A single lysine stands on a loop in a site otherwise built from helices, among more lysines, two glutamates and a few small or aliphatic side chains. The site belongs to a bacterial protein of the DUF3240 family, and the sequence used here may be just one domain of it.

Target sequence: MKFLIITSVKEHEKDVLNLFKKAKITAFSDVDINGFKTNSAENLIDNWFSNSTDKIRSTLFFTFTEKEKIAVLLEAFKQFNQQKNLINPLRAIVLDVAQFI

The binder is a nanobody, numbered sequentially along its chain rather than by an antibody scheme.

Starting sequence: EVQLVESGGGLVQAGGSLRLSCAASGFISDDDFAYWYRQAPGKEREWVAAIFGRSTAFYADSVKGRFTISRDNSKNTVYLQMNSLKPEDTAVYYCNVDYDDDDGGTYDYWGQGTQVTVSS

The predicted pose of the binder on its target:
């Protein structure tokens, strides 16, 4: 069991949903967030931790799934970022789950 | 509408090999995932393998090292090479391709399955 967090700018929200479908993710949650960025230009994670005046409307998605679906999803996100040459790429974070109910 | 037809199943001795084919009536692009699943009697359908792009392949732990998924886009065909078969590989094998239809078309296509039986 893994915990997957993905962030995307709002413009790519539908694309993330499509990639979830392709990877057979049938249950997930999302929340609207604001990304903040300073002059560090290539890393979406910098947008999360910055006190910049540049605010980027974004969506955070999360799901619990198996490692096999994670591998499929990470490859799909990687190729999406490359195909679009994104200034604000999709970011994915995978965590181990120690316990769940 | 896309139709998928699996073939290549049959009866084989443990340790043997089979190659499954999944012929699609529509185009399979490098942006599509193709999957193999299997279902043994009385069990839920389980994932076996996936291929994305030209050759990026993913496998369930139970088949890793023994099965190889591949595709030939010129023939709209996905393959599953199964080596070192075990009796627990006995199942109906299904091909699945997930297409993006615009605005609410059908997104999931499944074949009817091909039976693989591995005798001990």
């Amino acid at each position: 069991m893994k915990f997957l967090i993905i962030t995307s700018v709002k413009e790519h929200e539908k694309d993330v949903l499509n990639l979830f479908k392709k990877a057979k993710i049938t249950a997930f949650s999302d929340v609207d967030i604001n990304g903040f960025k300073t002059n560090s230009a290539e890393n979406l994670i910098d947008n999360w931790f910055s006190n910049s005046t540049d605010k980027i409307r974004s969506t955070l998605f999360f799901t619990f799934t198996e490692k096999e679906k994670i591998a499929v999803l990470l490859e799909a996100f990687k190729q999406f970022n490359q195909q679009k040459n994104l200034i604000n790429p999709l970011r994915a974070i995978v965590l181990d789950v120690a316990q769940f109910i | 509408e896309v139709q998928l037809v699996e073939s290549g199943g049959g009866l084989v001795q443990a340790g043997g090999s089979l190659r499954l084919s999944c012929a699609a009536s529509g185009f399979i692009s490098d942006d599509d995932f193709a999957y193999w699943y299997r279902q043994a009697p009385g069990k839920e359908r389980e994932w076996v393998a996936a291929i994305f792009g030209r050759s990026t392949a993913f496998y369930a732990d139970s088949v890793k090292g023994r099965f190889t998924i591949s595709r030939d886009n010129s023939k709209n065909t996905v393959y599953l090479q199964m080596n070192s078969l075990k009796p627990e590989d006995t199942a109906v094998y299904y091909c699945n391709v997930d297409y993006d239809d615009d605005d609410g078309g059908t997104y999931d296509y499944w074949g009817q399955g091909t039976q693989v039986t591995v005798s001990s």

Every structure and every effect on binding described here comes from computation, not experiment. The starting nanobody has no reliably predicted position on the target. Each design is made from the best design so far and compared with it.

We begin with Asp108 to Leu, in the binder's CDR3. In the presence of this mutation, predicted binding appears diminished. A negative charge gives way to a hydrocarbon side chain, but neither version docks convincingly, so no contact can explain the result. Asp108 stays.

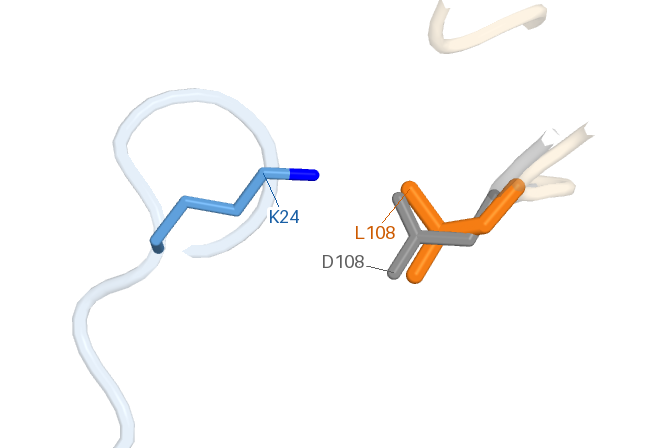
Asp108 to Leu near target Lys24, with the old side chain in gray, the new one in orange and the target in blue. In every panel, a dashed line is a polar contact in that particular model; the text counts only contacts that most of the models share.

For Asp100 to Glu, also in CDR3, the predicted change in binding is essentially nil. Glutamate keeps the charge and extends its reach by one carbon, yet the nanobody's placement remains uncertain. The starting sequence is still the best design so far.

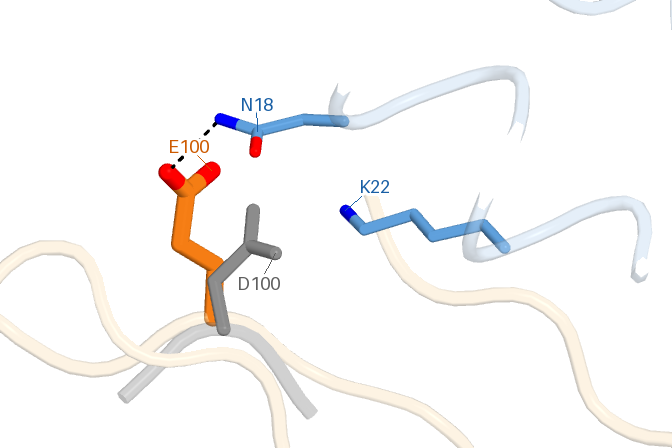
Asp100 to Glu, with target Asn18 and Lys22.

The next design combines Thr56 to Ser in CDR2 with Thr106 to Val in CDR3. Per the model, the pair probably enhances recognition of the target, and a credible pose emerges. Ser56 lies against target Glu75 and hydrogen-bonds to it. Val106 rests on target Asn18, Lys21 and Lys22, with a backbone hydrogen bond to Lys21.

Valine is shaped like threonine but has a methyl in place of the hydroxyl, which may suit the long hydrocarbon stems of those lysines. We cannot divide the credit between the two mutations, and both are carried forward.

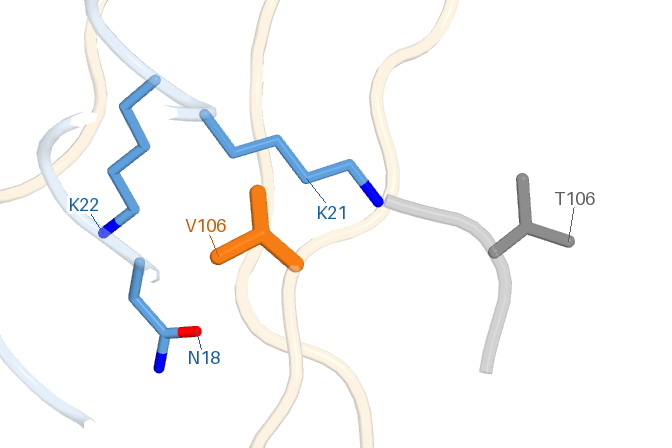
Thr106 to Val beside target Asn18, Lys21 and Lys22, with the old binder laid onto the new pose.

With Asp98 to Asn in CDR3, computed binding appears enhanced. The aspartate lies against target Lys22 and forms a salt bridge with Lys24, the loop lysine. Asparagine keeps the first contact and turns the second into a hydrogen bond. Elsewhere, binder Phe33 reaches target Leu19 and Ser56 gains a hydrogen bond to target Gln79, while binder Asp31 loses one to target Gln83.

Why might giving up a salt bridge help? A neutral amide costs less to strip of water than a carboxylate, and the neighboring contacts may settle more favorably. Asn98 is kept.

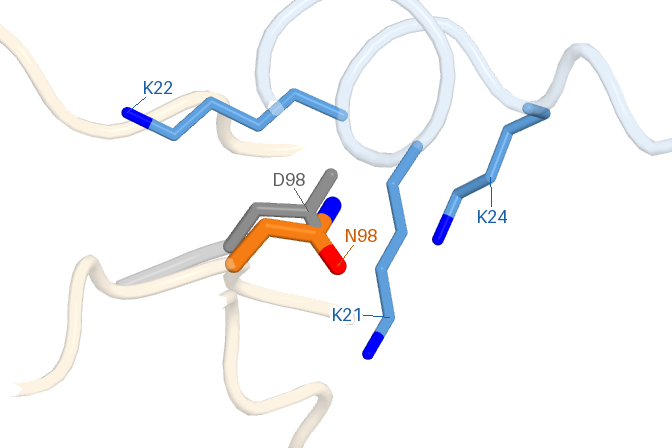
Asp98 to Asn, with target Lys21, Lys22 and Lys24.

Now take Tyr35 to Trp in CDR1. Per the model, it probably impairs recognition. Tyrosine hydrogen-bonds to the backbone of target Lys22 and leans on Lys24. Tryptophan does both and also touches Ala23 and Val72, so the contacts alone do not explain the decline. Perhaps the double ring fits less comfortably. Tyr35 stays.

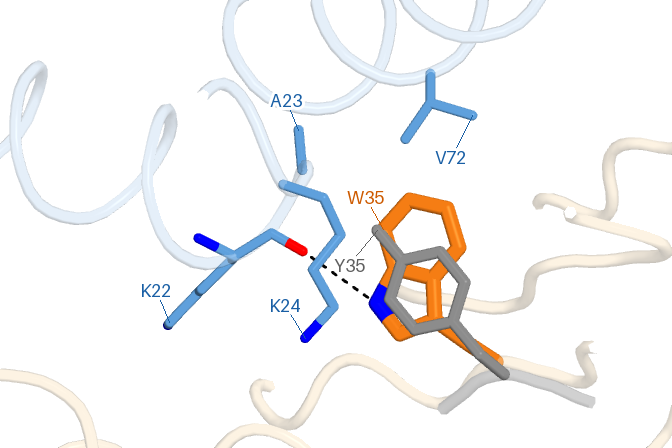
Tyr35 to Trp among target Lys22, Ala23, Lys24 and Val72.

For Phe52 to Ile in CDR2, the predicted trend in binding is upward. Phenylalanine covers target Glu75, Ala76 and Gln79, whereas isoleucine covers Val72, Glu75 and Ala76. The contact thus shifts from a polar glutamine to a nonpolar valine, plausibly a better match for a branched hydrocarbon. Although binder Val106 loses its backbone hydrogen bond to target Lys21, Ile52 joins the best design so far.

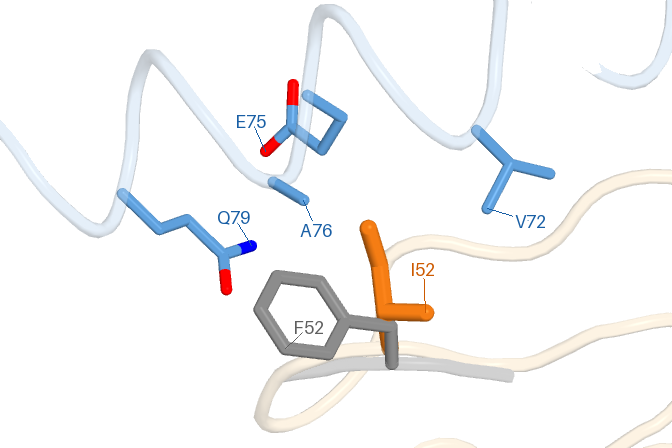
Phe52 to Ile, with target Val72, Glu75, Ala76 and Gln79.

In the presence of both Gly53 to Asn in CDR2 and Asn98 to Thr in CDR3, modelled binding appears unaffected. Gly53 only grazes target Gln79; asparagine makes fuller contact, but binder Ser56 loses its hydrogen bond to that glutamine. Thr98 reproduces the contact with target Lys22 and the hydrogen bond to Lys24, suggesting that another small, neutral polar residue can fill this role. Neither mutation is adopted.

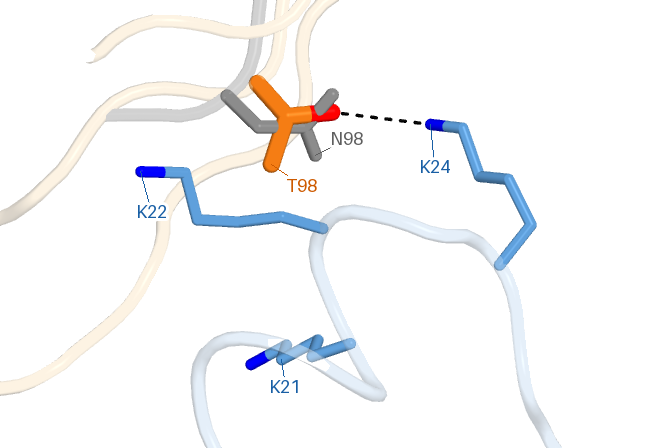
Asn98 to Thr, with target Lys21, Lys22 and Lys24.

Next come Phe58 to Val in CDR2 and Gly104 to Ser in CDR3. Per the model, they probably leave recognition intact. Phe58 spans target Ala71, Val72 and Glu75. Valine lets go of Val72, which binder Trp47 picks up, and Ser56 comes to rest on target Gln79. Ser104 has no lasting contact, whereas the glycine backbone hydrogen-bonds to target Asn18.

Binder Asn98 also loses its hydrogen bond to target Lys24, and Val106 leaves Asn18, while binder Asp61 escapes the like charge of target Glu68. These gains and losses may cancel. The pair is set aside.

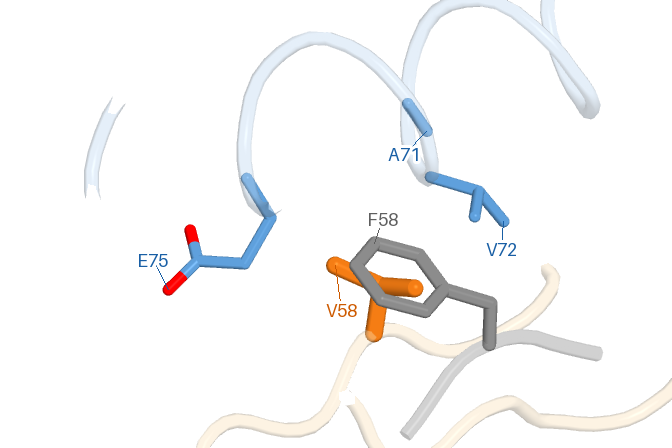
Phe58 to Val over target Ala71, Val72 and Glu75.

For Gly53 to His in CDR2, predicted binding holds about level. Histidine settles against target Gln79, which glycine hardly reaches, and the hydrogen bond from binder Ser56 to Gln79 disappears. Asparagine showed the same exchange, so a side chain here seems to replace one interaction with another. Gly53 stays.

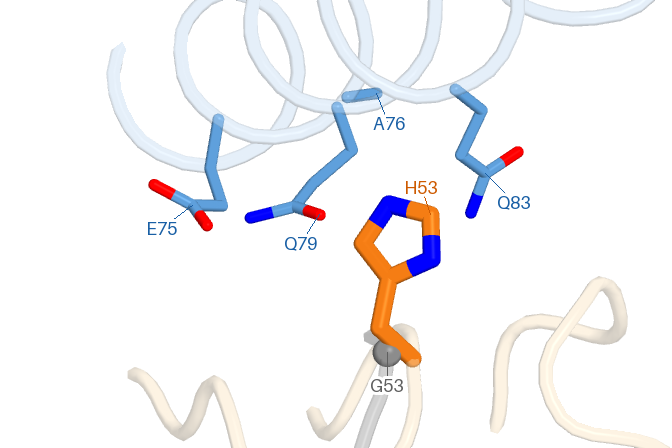
Gly53 to His, with target Glu75, Ala76, Gln79 and Gln83.

With Gly105 to Asp in CDR3, computed binding appears unchanged. Glycine merely brushes target Lys14 and Asn18, while aspartate forms a salt bridge with Lys14. An ion pair at the edge of an interface must compete with water, which may be why it brings no clear benefit. We keep the glycine.

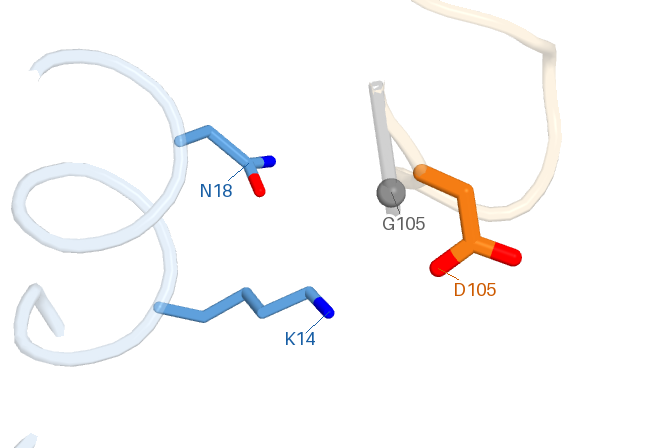
Gly105 to Asp beside target Lys14 and Asn18.

Consider Gly104 to Arg in CDR3. Per the model, recognition is probably preserved. The backbone hydrogen bond to target Asn18 goes, and arginine finds no stable partner. Binder Asp100 now lies against target Lys22, while Phe33 slips off target Leu19. The long, charged side chain presumably remains in solvent, and it is not adopted.

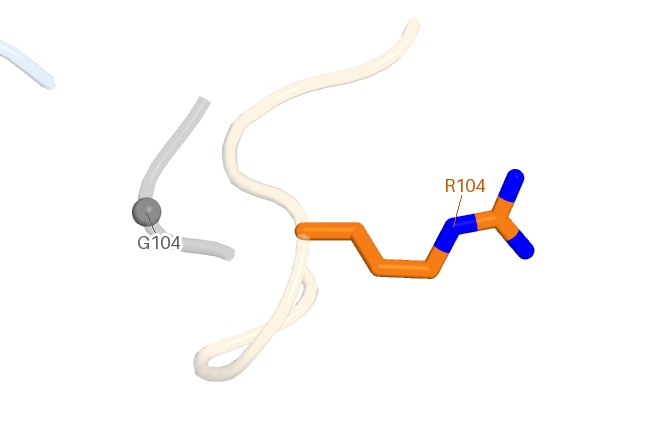
Gly104 to Arg, with the old binder laid onto the new pose and no target residue close enough to be drawn.

For Gly104 to Pro, the prediction again shows little movement either way. Proline restricts the backbone and has no amide hydrogen to donate. The bond to target Asn18 is lost with no steady contact in its place, though binder Asp100 meets target Lys22 and the backbone of Asp102 hydrogen-bonds to target Lys14. This stretch of CDR3 seems able to rearrange at little cost. Gly104 stays.

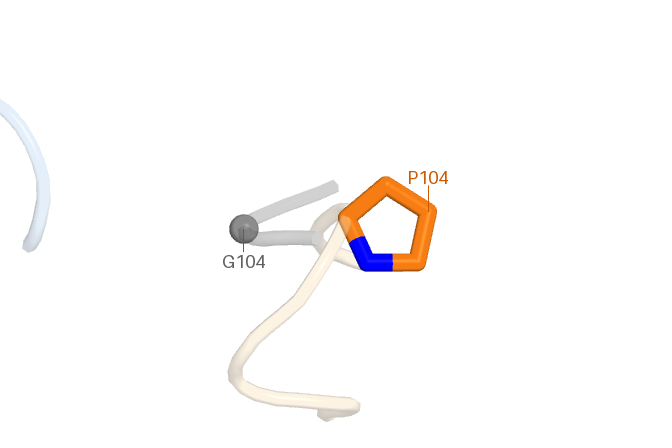
Gly104 to Pro, with the old binder laid onto the new pose and no target residue near enough to show.

In the presence of Phe33 to Leu in CDR1, predicted binding appears diminished. The phenylalanine ring touches target Leu19, Lys22, Ala23, Val72 and Ala76, joining two helical stretches that lie far apart in sequence. Leucine retains only Lys22, and binder Val106 regains its backbone hydrogen bond to target Lys21. Being hydrophobic seems insufficient here without the breadth of the ring. Phe33 is retained.

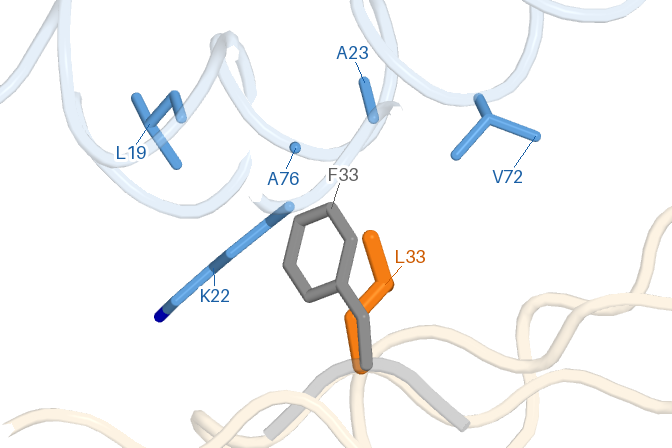
Phe33 to Leu among target Leu19, Lys22, Ala23, Val72 and Ala76.

The following design pairs Ser56 to Leu with Phe58 to Asn, both in CDR2. Per the model, they probably impair recognition severely. Leu56 still touches target Glu75 but has no hydroxyl, so the hydrogen bonds to Glu75 and Gln79 vanish. Asn58 scarcely reaches target Ala71 and Val72, which the ring covers along with Glu75. Either loss could matter, and this design cannot separate them. Both mutations are dropped.

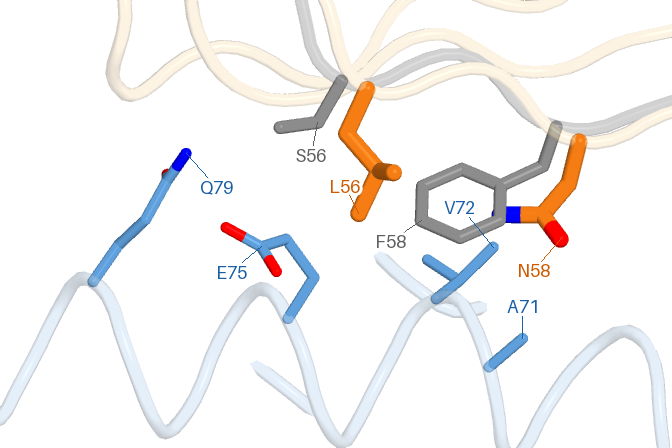
Ser56 to Leu and Phe58 to Asn, with target Ala71, Val72, Glu75 and Gln79.

For Phe58 to Ser alone, the predicted trend in binding is steeply downward. Serine gives up target Glu75 and only skims Ala71 and Val72. Binder Asp61 is relieved of its closeness to target Glu68, but that does not rescue the design. Since valine was tolerated here, albeit alongside another mutation, the likely requirement is nonpolar cover and not necessarily a ring. Phe58 stays.

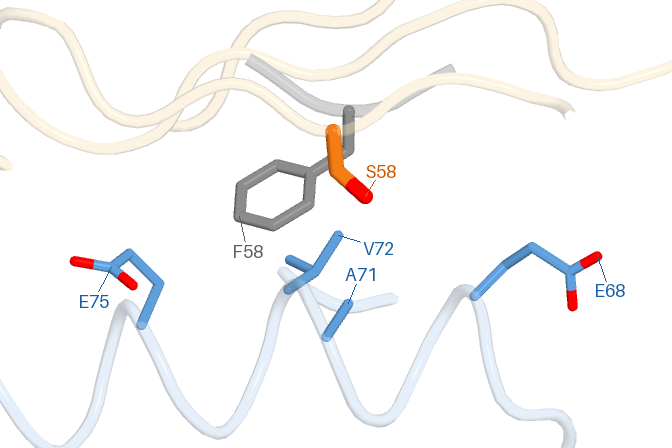
Phe58 to Ser, with target Glu68, Ala71, Val72 and Glu75.

With Phe33 to Lys in CDR1, computed binding appears greatly diminished, and the nanobody no longer has a dependable pose. We therefore have no new contacts to read. In the old arrangement, lysine would bring a positive charge into the nonpolar patch of target Leu19, Ala23, Val72 and Ala76, next to the positive Lys22. That mismatch is a plausible cause, and the mutation is discarded.

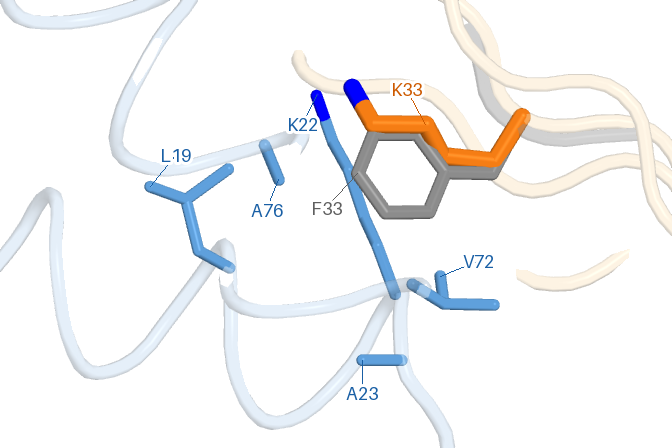
Phe33 to Lys, with the variant laid onto the earlier design's pose among target Leu19, Lys22, Ala23, Val72 and Ala76.

Now combine Asp31 to Asn in CDR1 with Gly105 to Asp in CDR3. Per the model, recognition probably remains much the same. Residue 31 hydrogen-bonds to target Lys22 through its backbone, which either side chain allows. Asp105 again replaces glycine's faint contacts with a salt bridge to target Lys14, and again no clear gain follows. Neither is carried forward.

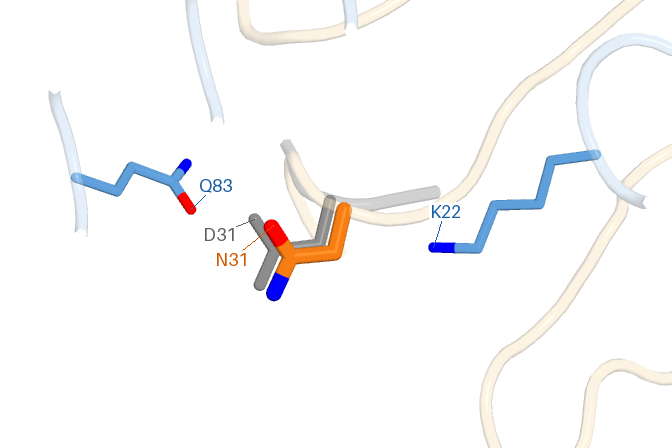
Asp31 to Asn, with target Lys22 and Gln83.

In the presence of Phe58 to Trp in CDR2, predicted binding appears diminished. Tryptophan covers the same target residues as phenylalanine: Ala71, Val72 and Glu75. However, binder Ser56 loses its hydrogen bond to target Gln79 and Asp61 loses its salt bridge with target Lys67, while Gly104 gains a backbone hydrogen bond to target Lys14. The larger ring may nudge its neighbors out of place without reaching new partners. Phe58 stays.

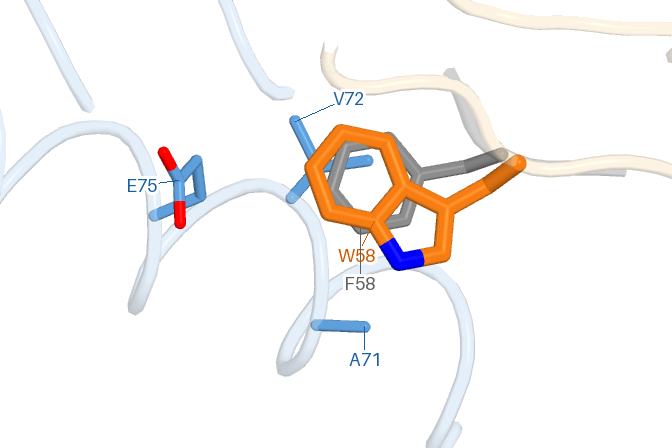
Phe58 to Trp over target Ala71, Val72 and Glu75.

The best design overall carries Phe52 to Ile, Thr56 to Ser, Asp98 to Asn and Thr106 to Val. It is predicted to bind far better than the starting nanobody, although its modelled interface is only moderately certain.

Final sequence: EVQLVESGGGLVQAGGSLRLSCAASGFISDDDFAYWYRQAPGKEREWVAAIIGRSSAFYADSVKGRFTISRDNSKNTVYLQMNSLKPEDTAVYYCNVNYDDDDGGVYDYWGQGTQVTVSS

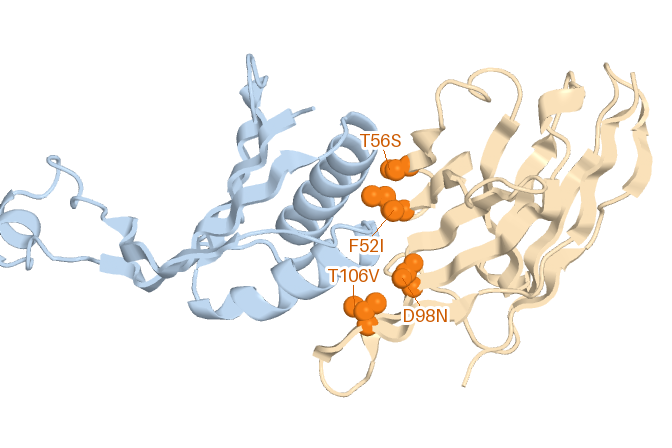
The whole final complex, with the target in pale blue, the binder in pale orange and the side chains that differ from the start as orange spheres.

What does this target want from a binder? The predictions favor a well-fitted hydrophobic core: phenylalanine at binder position 33 across target Leu19, Ala23, Val72 and Ala76, isoleucine at 52 over Val72 and Ala76, and a medium-sized nonpolar side chain at 58, preferably phenylalanine, over Ala71 and Val72. Ser56 bonding to target Glu75 and Gln79, and Val106 lying along target Lys21 and Lys22, are favored as a pair.

Around target Lys22 and the loop's Lys24, the predictions favor tyrosine at binder position 35 and a neutral hydrogen-bonding residue at 98. In the final model, Lys24 also meets binder Tyr37, Asn96 and Asp108, whose salt bridge may hint at why leucine fared poorly there. Binder Asp100 pairs with target Lys22, while framework Trp47 and Asp61 meet target Glu68 and Lys67.

The substitutions tried at binder positions 31, 53, 104 and 105 make little predicted difference, even when they add a salt bridge. The predictions argue against a smaller or charged residue at 33, a small polar one at 58, and the bulk of tryptophan at either 35 or 58.